Biochemist: Our target is a winged helix-turn-helix domain-containing protein from Pseudomonadota, and our binder is a nanobody, numbered sequentially along its chain.

Target: MRKVTIKAESLRAAGERFKRTWKTGQAEGEFITFENGDLMLQTLTRKRWELINTLMNRGAMGVRELARSVNRDPKNVHTDIAALKEIGLVTDIEGRVTVPYDEIDYIVARPKRTAVNA

Starting design: EVQLVESGGGLVQPGGSLRLSCTASGMTFNVIGRGWYRQAPGNQRELAATIESDGSTNYADSVKGRFTISRDKNTVYLQMNSLKPEDTAVYYCHLFRQVRPGIYFDYWGQGTQVTVSS

Modelled complex:
């Protein structure tokens, strides 16, 4: 099983990520982090989620077949697929697109406060 | 898609040395940093060492002077000298990159076991 976790989280600095203890019990995993929820919603639109769901349910297919499956203009589907490939949620293997994950965790959580030592 | 392949773990006596390697394959543009984290049973995953794209390094206090992180193009190394039983853990390779403005990806290896025991 291959999983990716998608979340919105303020990334104050790359150095903080490298210095902090990770709380996950997972040995490995992939994470896609958006700086905020607005960016996440702007990127992962309802129509783009429909493409992801279709690919996860039906398997790999060509973009034109996908467009027919969701009853959309192939040009618009191609644009959405390019955006999803850019962030790693979709991959293209020999002209067929697929979601390379068996599970997508989509997390919205209250931001944690960083303790400040006095 | 980035894939991380780790090697170099094993069983070693106290005072011994090991060299861990982690090679990244796939698209590795806009890498912010790479590193090694470790997790002992029952503990959280903690930083061991990091190296940023500008060559800056950071070490956990518990390994300073004994561990050295270095890199060659697609591979990051952890030279571990003067190993102690307390260094026993699964060591995870980490790569952190920016996919687009405001969108980040964390990649983790599957881990390599390091055991320091008589």
């Amino acid at each position: 099983m291959r999983k990716v976790t998608i979340k919105a989280e303020s990334l104050r600095a790359a150095g903080e990520r490298f210095k902090r203890t990770w709380k996950t019990g997972q040995a490995e995993g992939e994470f896609i982090t958006f700086e905020n929820g607005d960016l996440m919603l702007q990127t992962l639109t309802r129509k783009r989620w429909e493409l992801i769901n279709t690919l996860m349910n039906r398997g790999a297919m060509g973009v034109r077949e996908l467009a027919r499956s969701v009853n959309r203009d192939p040009k618009n589907v191609h644009t959405d697929i390019a955006a999803l490939k850019e962030i790693g949620l979709v991959t293209d293997i020999e002209g067929r697109v697929t979601v390379p994950y068996d599970e997508i965790d989509y997390i919205v959580a209250r931001p944690k406060r960083t303790a400040v030592n006095a | 898609e980035v894939q991380l392949v780790e090697s170099g773990g094993g069983l070693v006596q106290p005072g011994g040395s090991l060299r861990l390697s982690c090679t990244a394959s796939g698209m590795t543009f806009n890498v912010i940093g790479r590193g090694w984290y470790r997790q002992a049973p029952g503990n959280q995953r903690e930083l061991a060492a990091t190296i940023e794209s500008d060559g800056s390094t950071n070490y956990a206090d518990s390994v300073k002077g004994r561990f050295t992180i270095s890199r060659d193009k697609n591979t990051v190394y952890l030279q571990m000298n003067s190993l102690k039983p307390e260094d026993t853990a699964v060591y995870y390779c980490h790569l952190f990159r920016q996919v687009r403005p405001g969108i980040y990806f964390d990649y983790w290896g599957q881990g390599t076991q390091v055991t320091v025991s008589s």

How does the nanobody sit?

Structural biologist: All the structures and binding outcomes here are computed, not measured. CDR3 runs alongside a target strand, with the binder's G102, Y104 and D106 making backbone hydrogen bonds to the target's E35, T33 and F31. The binder's I103 rests against the target's F34, L39 and I87, and its R100 forms a salt bridge with the target's E86. Nearby, the binder's F96 and framework cover a target helix bearing F18 and W22.

Biochemist: Tell me what the first round's replacements, N58P and V99T, do to affinity.

Structural biologist: They lower the predicted affinity. N58, in CDR2, only grazes the target's K19, while V99, in CDR3, lies against the target's E86 and I87. The variant cannot be placed reliably, so its contacts are unknown. Proline may strain the backbone, or threonine's hydroxyl may suit the isoleucine neighbour poorly. The starting sequence remains the working design.

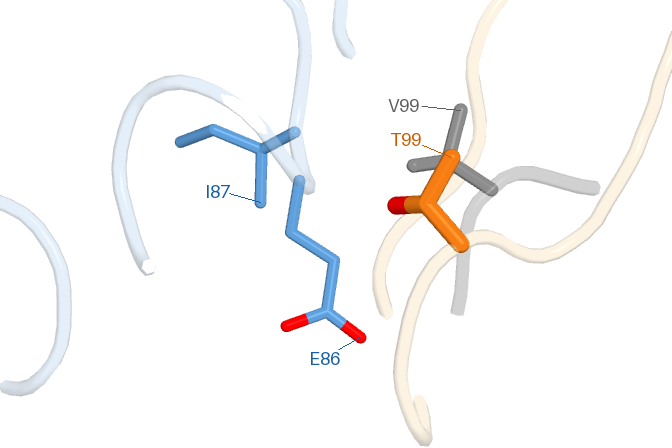
V99T near the target's E86 and I87, with the old side chain gray, the new one orange and target residues blue. In every panel, a dashed line is a polar contact in that particular model; the text counts only contacts that most of the models share.

Biochemist: Is the variant with R100Q and F105Y a poorer binder than the working design?

Structural biologist: Yes, it is predicted to be far poorer. Neutral glutamine cannot keep R100's salt bridge to the target's E86, and tyrosine adds a hydroxyl to the CDR3 ring lying on the target's I32. Either could matter, and no dependable pose emerges to tell us which. Neither is kept.

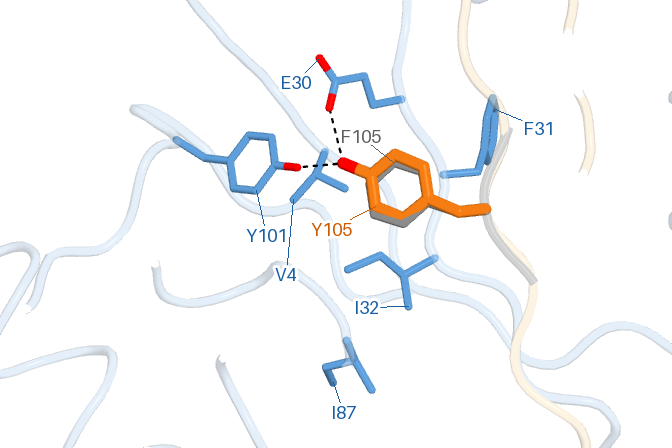
F105Y with the target's E30, F31, I32, I87 and Y101.

Biochemist: Your verdict on G33I with I103L: a help, a hindrance, or neither?

Structural biologist: A hindrance to predicted binding, so both are dropped. G33, in CDR1, just brushes the target's F18, and isoleucine may be too bulky there. Leucine is as hydrophobic as I103 but branches differently, which could spoil the fit against the target's F34, L39 and I87. The variant's own position is uncertain.

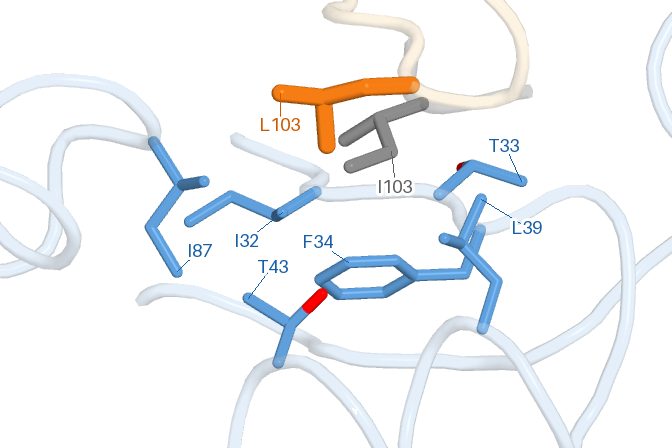
I103L among the target's F34, L39, T43 and I87.

Biochemist: Do G102H and D106W cost us anything in binding?

Structural biologist: Yes, predicted binding drops, and we keep neither. Both positions pair with the target's backbone, and D106 also forms a salt bridge with the target's R17. Glycine allows backbone angles that histidine finds difficult, and tryptophan may be oversized. With no trustworthy model of the complex, these remain guesses.

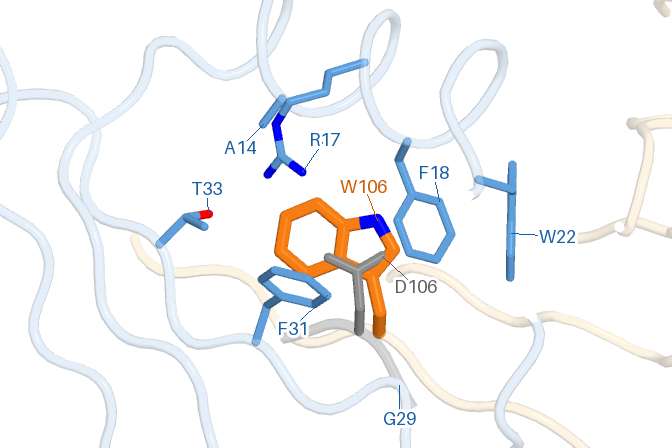
D106W near the target's R17, F18, W22 and F31.

Biochemist: Does the variant with G33F and G102T lose affinity?

Structural biologist: Yes, a great deal in the prediction, and it finds no clear placement. Two glycines gain side chains, one beside the target's F18 and one bonded to the backbone of the target's E35. Crowding at either is plausible. The working design stands.

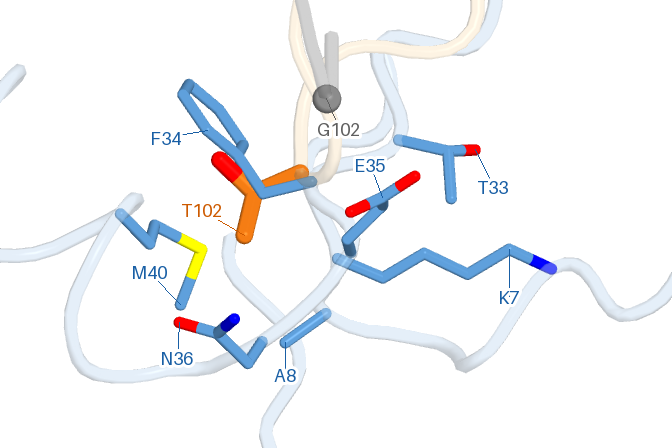
G102T near the target's F34, E35 and N36, with the variant laid onto the working design's pose.

Biochemist: Rank F96Y with G102Y against the working design.

Structural biologist: The working design is predicted to bind far more strongly, and stays. F96 lies on the target's A14, R17 and F18, where a hydroxyl might lack a partner. The variant's pose is unresolved, but three different replacements of G102 have now appeared in losing pairs, suggesting that the loop prefers glycine there.

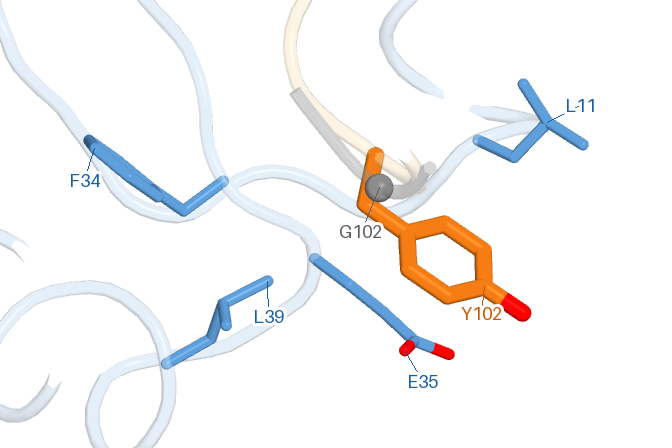
G102Y with the target's L11, F34, E35 and L39.

Biochemist: What do G33R and Y104P do to affinity?

Structural biologist: They lower it sharply in the prediction, leaving no credible pose, and are discarded. Y104 touches the target's L11 and pairs with the backbone of its T33. Proline has no amide hydrogen and fits strands badly, so it could disrupt that pairing. Arginine also brings bulk and charge near the target's F18.

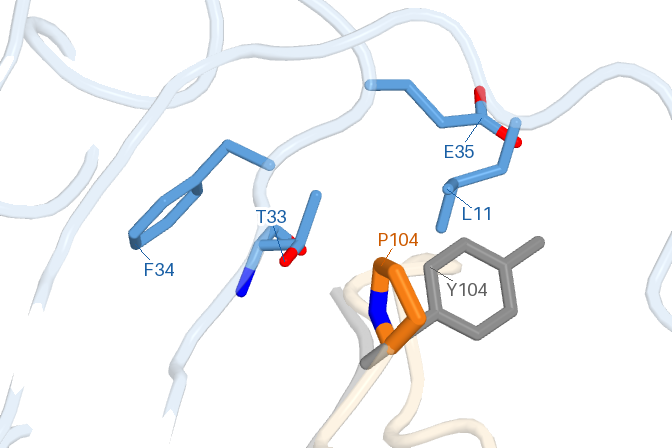
Y104P near the target's L11 and T33, with the variant laid onto the working design's pose.

Biochemist: Is the variant with F96W and F105H a poorer binder?

Structural biologist: No, it is predicted to bind better, and becomes the working design. W96 keeps contact with the target's A14 and F18, gives up R17 and reaches L11 and G15, so the larger ring seems to suit this nonpolar helix face. H105 still lies on the target's I32, but also touches G88 and hydrogen-bonds to E30, Y101 and the backbone of I87. Its ring nitrogens offer polar contacts that phenylalanine cannot. Either replacement could supply the gain, which comes despite the binder's D106 losing its salt bridge to the target's R17.

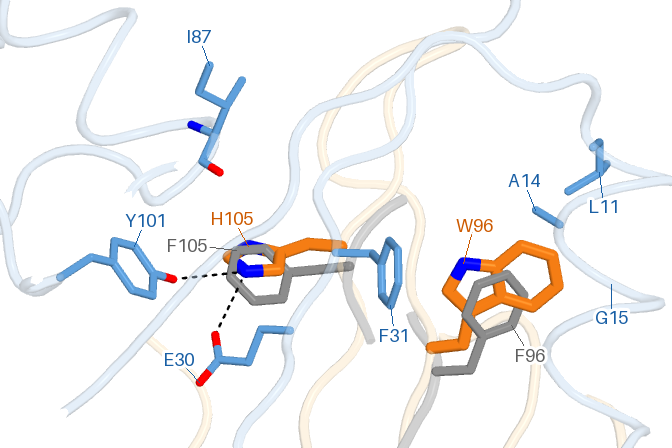
F105H and F96W with the target's L11, A14, G15, E30, I87 and Y101.

Biochemist: Would you call Y104F with D106P a help, a hindrance, or neither?

Structural biologist: A severe hindrance, by the prediction, so we leave both behind. Y104 and D106 pair with the backbone of the target's T33 and F31. Phenylalanine removes only a hydroxyl, so I suspect the proline of breaking the pairing, though there is no firm pose to check.

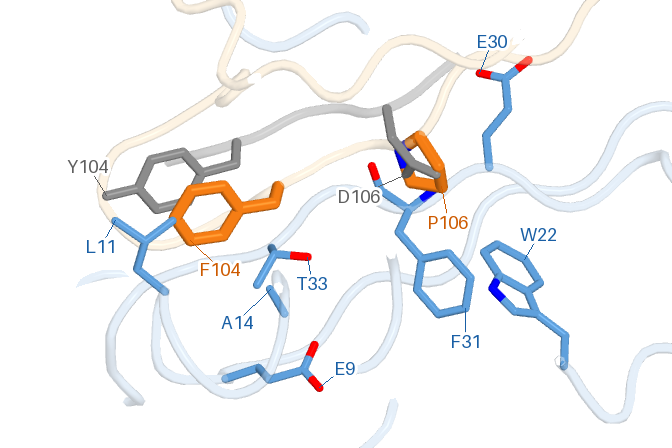
Y104F and D106P near the target's L11, F31 and T33, with the variant laid onto the working design's pose.

Biochemist: Is there a cost in binding from V99K and R100T?

Structural biologist: Yes, a large predicted loss, with no settled pose. Lysine puts a charge where V99 meets the target's I87, and threonine removes R100's salt bridge to the target's E86. Moving the positive charge one residue along apparently doesn't compensate. Both are rejected.

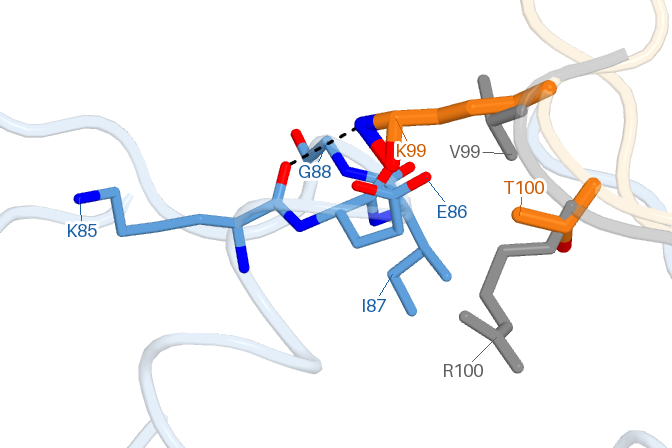
V99K and R100T beside the target's K85, E86, I87 and G88.

Biochemist: Do we lose affinity with I103L and D106L?

Structural biologist: Yes, predicted affinity falls steeply, and neither goes forward. The originals contact the target's F34, L39 and I87, and its F31, respectively; the variant cannot be positioned with any certainty. I103L has now featured in two losing pairs, hinting that isoleucine's shape matters.

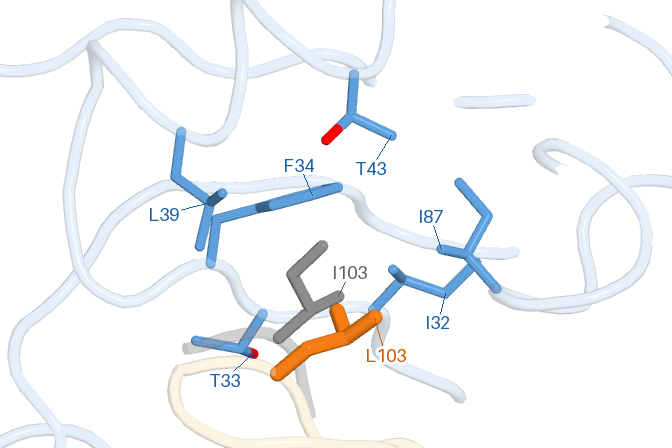
I103L with the target's I32, F34, L39 and I87.

Biochemist: Which binds more strongly, the working design or the variant with I32L and D106V?

Structural biologist: Neither; they look about equivalent in the prediction, so the working design stays. The binder's I32, in CDR1, rests on the target's L11, which leucine only skims. V106 loses aspartate's side-chain hydrogen bond to the target's F31 but preserves the backbone bond and the packing there. The acidic group seems dispensable.

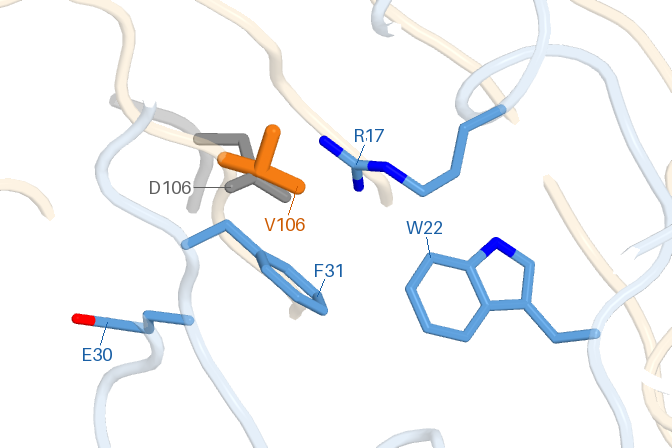
D106V near the target's R17, W22, E30 and F31.

Biochemist: Tell me how G33A and D106Y affect affinity.

Structural biologist: They raise predicted affinity greatly, giving a new working design. G33 had no steady contact, whereas alanine's methyl meets the target's F18. Y106 keeps the backbone bond and packing with the target's F31, loses aspartate's side-chain bond and also reaches F18. Burying that aromatic ring more fully may explain the gain, but I can't divide the credit. The pose also shifts: the binder's Y37 and R45 engage the target's A27, its L47 moves from the target's K19 to W22, and its E1 loses a salt bridge to the target's R2.

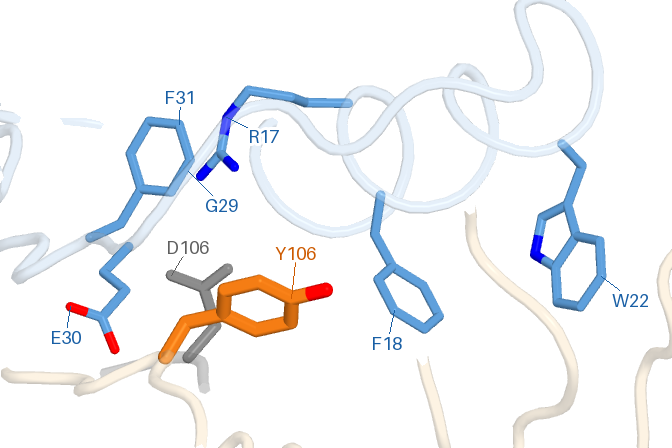
D106Y with the target's R17, F18, W22 and F31.

Biochemist: Do R100K and I103F make a poorer binder?

Structural biologist: Yes, a much poorer one is predicted, with no convincing pose, so neither is kept. Lysine retains the charge but may not reproduce arginine's reach to the target's E86. Phenylalanine may overfill the space among the target's F34, L39 and I87.

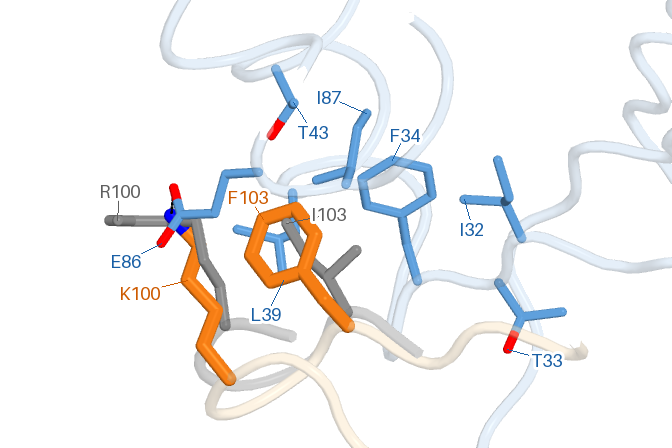
I103F and R100K near the target's F34, L39, E86 and I87.

Biochemist: What is your verdict on Y106F with Y107N?

Structural biologist: A help to predicted binding, and both enter the working design. F106 keeps the contact with the target's F18 and the backbone bond to F31, though it no longer packs against F31. N107, in CDR3, touches the target's E30, as tyrosine did. The binder's E1 gains a hydrogen bond to the backbone of the target's D92. These small changes don't clearly explain the improvement.

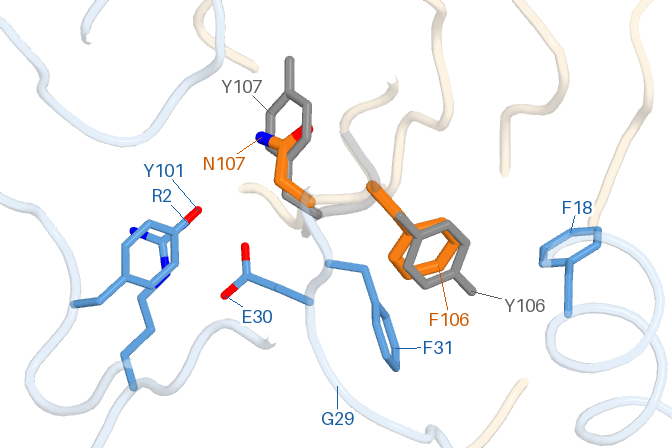
Y106F and Y107N with the target's F18, E30 and F31.

Biochemist: Do E52G and I103K cost us any binding?

Structural biologist: Yes, the predicted loss is heavy, and both are dropped. E52, in CDR2, has only glancing contact with the target's K19 and W22. The variant's placement is unreliable, but the likelier problem is lysine's charge among the target's hydrophobic F34, L39 and I87.

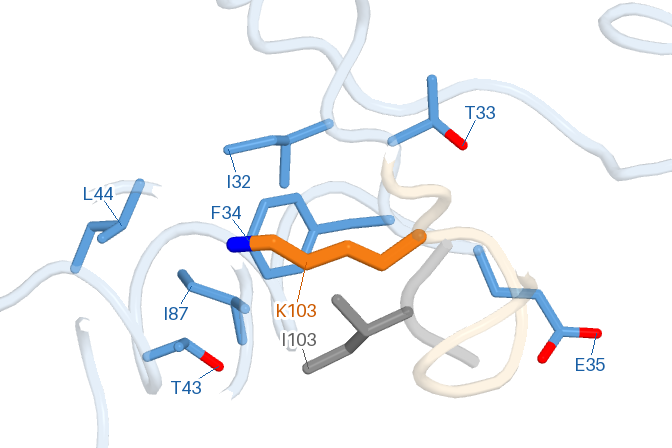
I103K near the target's F34, T43 and I87, with the variant laid onto the working design's pose.

Biochemist: Does the variant with I103N and Y104L lose affinity?

Structural biologist: Yes, its predicted affinity is far lower, and no reliable pose is found. Asparagine brings a polar amide to that same hydrophobic patch, and leucine removes the ring lying on the target's L11. Either could weaken the loop's hold, so the working design is unchanged.

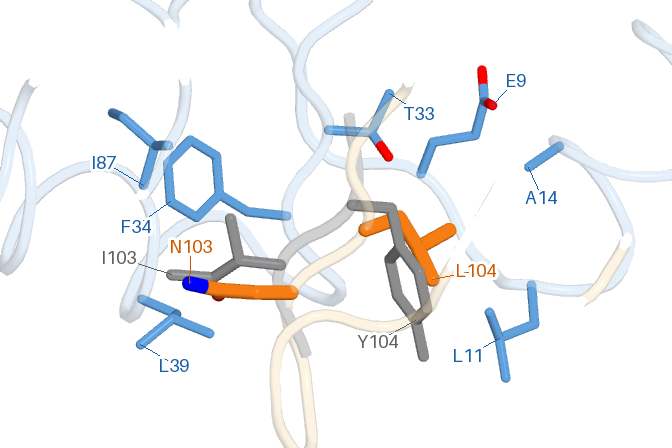
I103N and Y104L with the target's L11, F34, L39 and I87.

Biochemist: Which design comes out best overall?

Structural biologist: The one carrying G33A, F96W, F105H, D106F and Y107N. It has a confidently modelled interface and is predicted to bind far better than the start.

Final design: EVQLVESGGGLVQPGGSLRLSCTASGMTFNVIARGWYRQAPGNQRELAATIESDGSTNYADSVKGRFTISRDKNTVYLQMNSLKPEDTAVYYCHLWRQVRPGIYHFNWGQGTQVTVSS

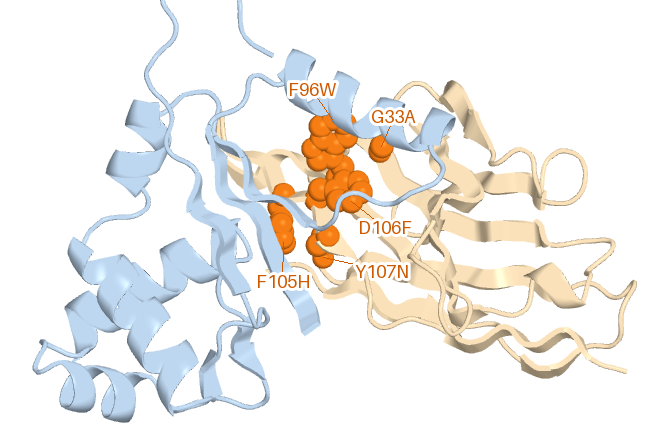
The final complex, with the target pale blue, the binder pale orange and side chains that differ from the start as orange spheres.

Biochemist: So what does this target want from a binder?

Structural biologist: The predictions favor a CDR3 whose backbone, at G102, Y104 and F106, pairs with the target's E35, T33 and F31. They favor nonpolar cover for the target's F18, from a small A33 and aromatic rings at 96 and 106, while the framework holds the target's W22 and A27. Histidine at 105 suits the partly polar surroundings of the target's I32 and Y101.

They also favor keeping the binder's V99 against the target's I87, R100 for the salt bridge to E86, I103 for the hydrophobic patch and Y104 beside L11. Avoid proline in the paired strand, bulky residues at 33, side chains at 102, and polar or differently shaped residues at 103. Every round changed two positions, so these preferences are inferred from pairs.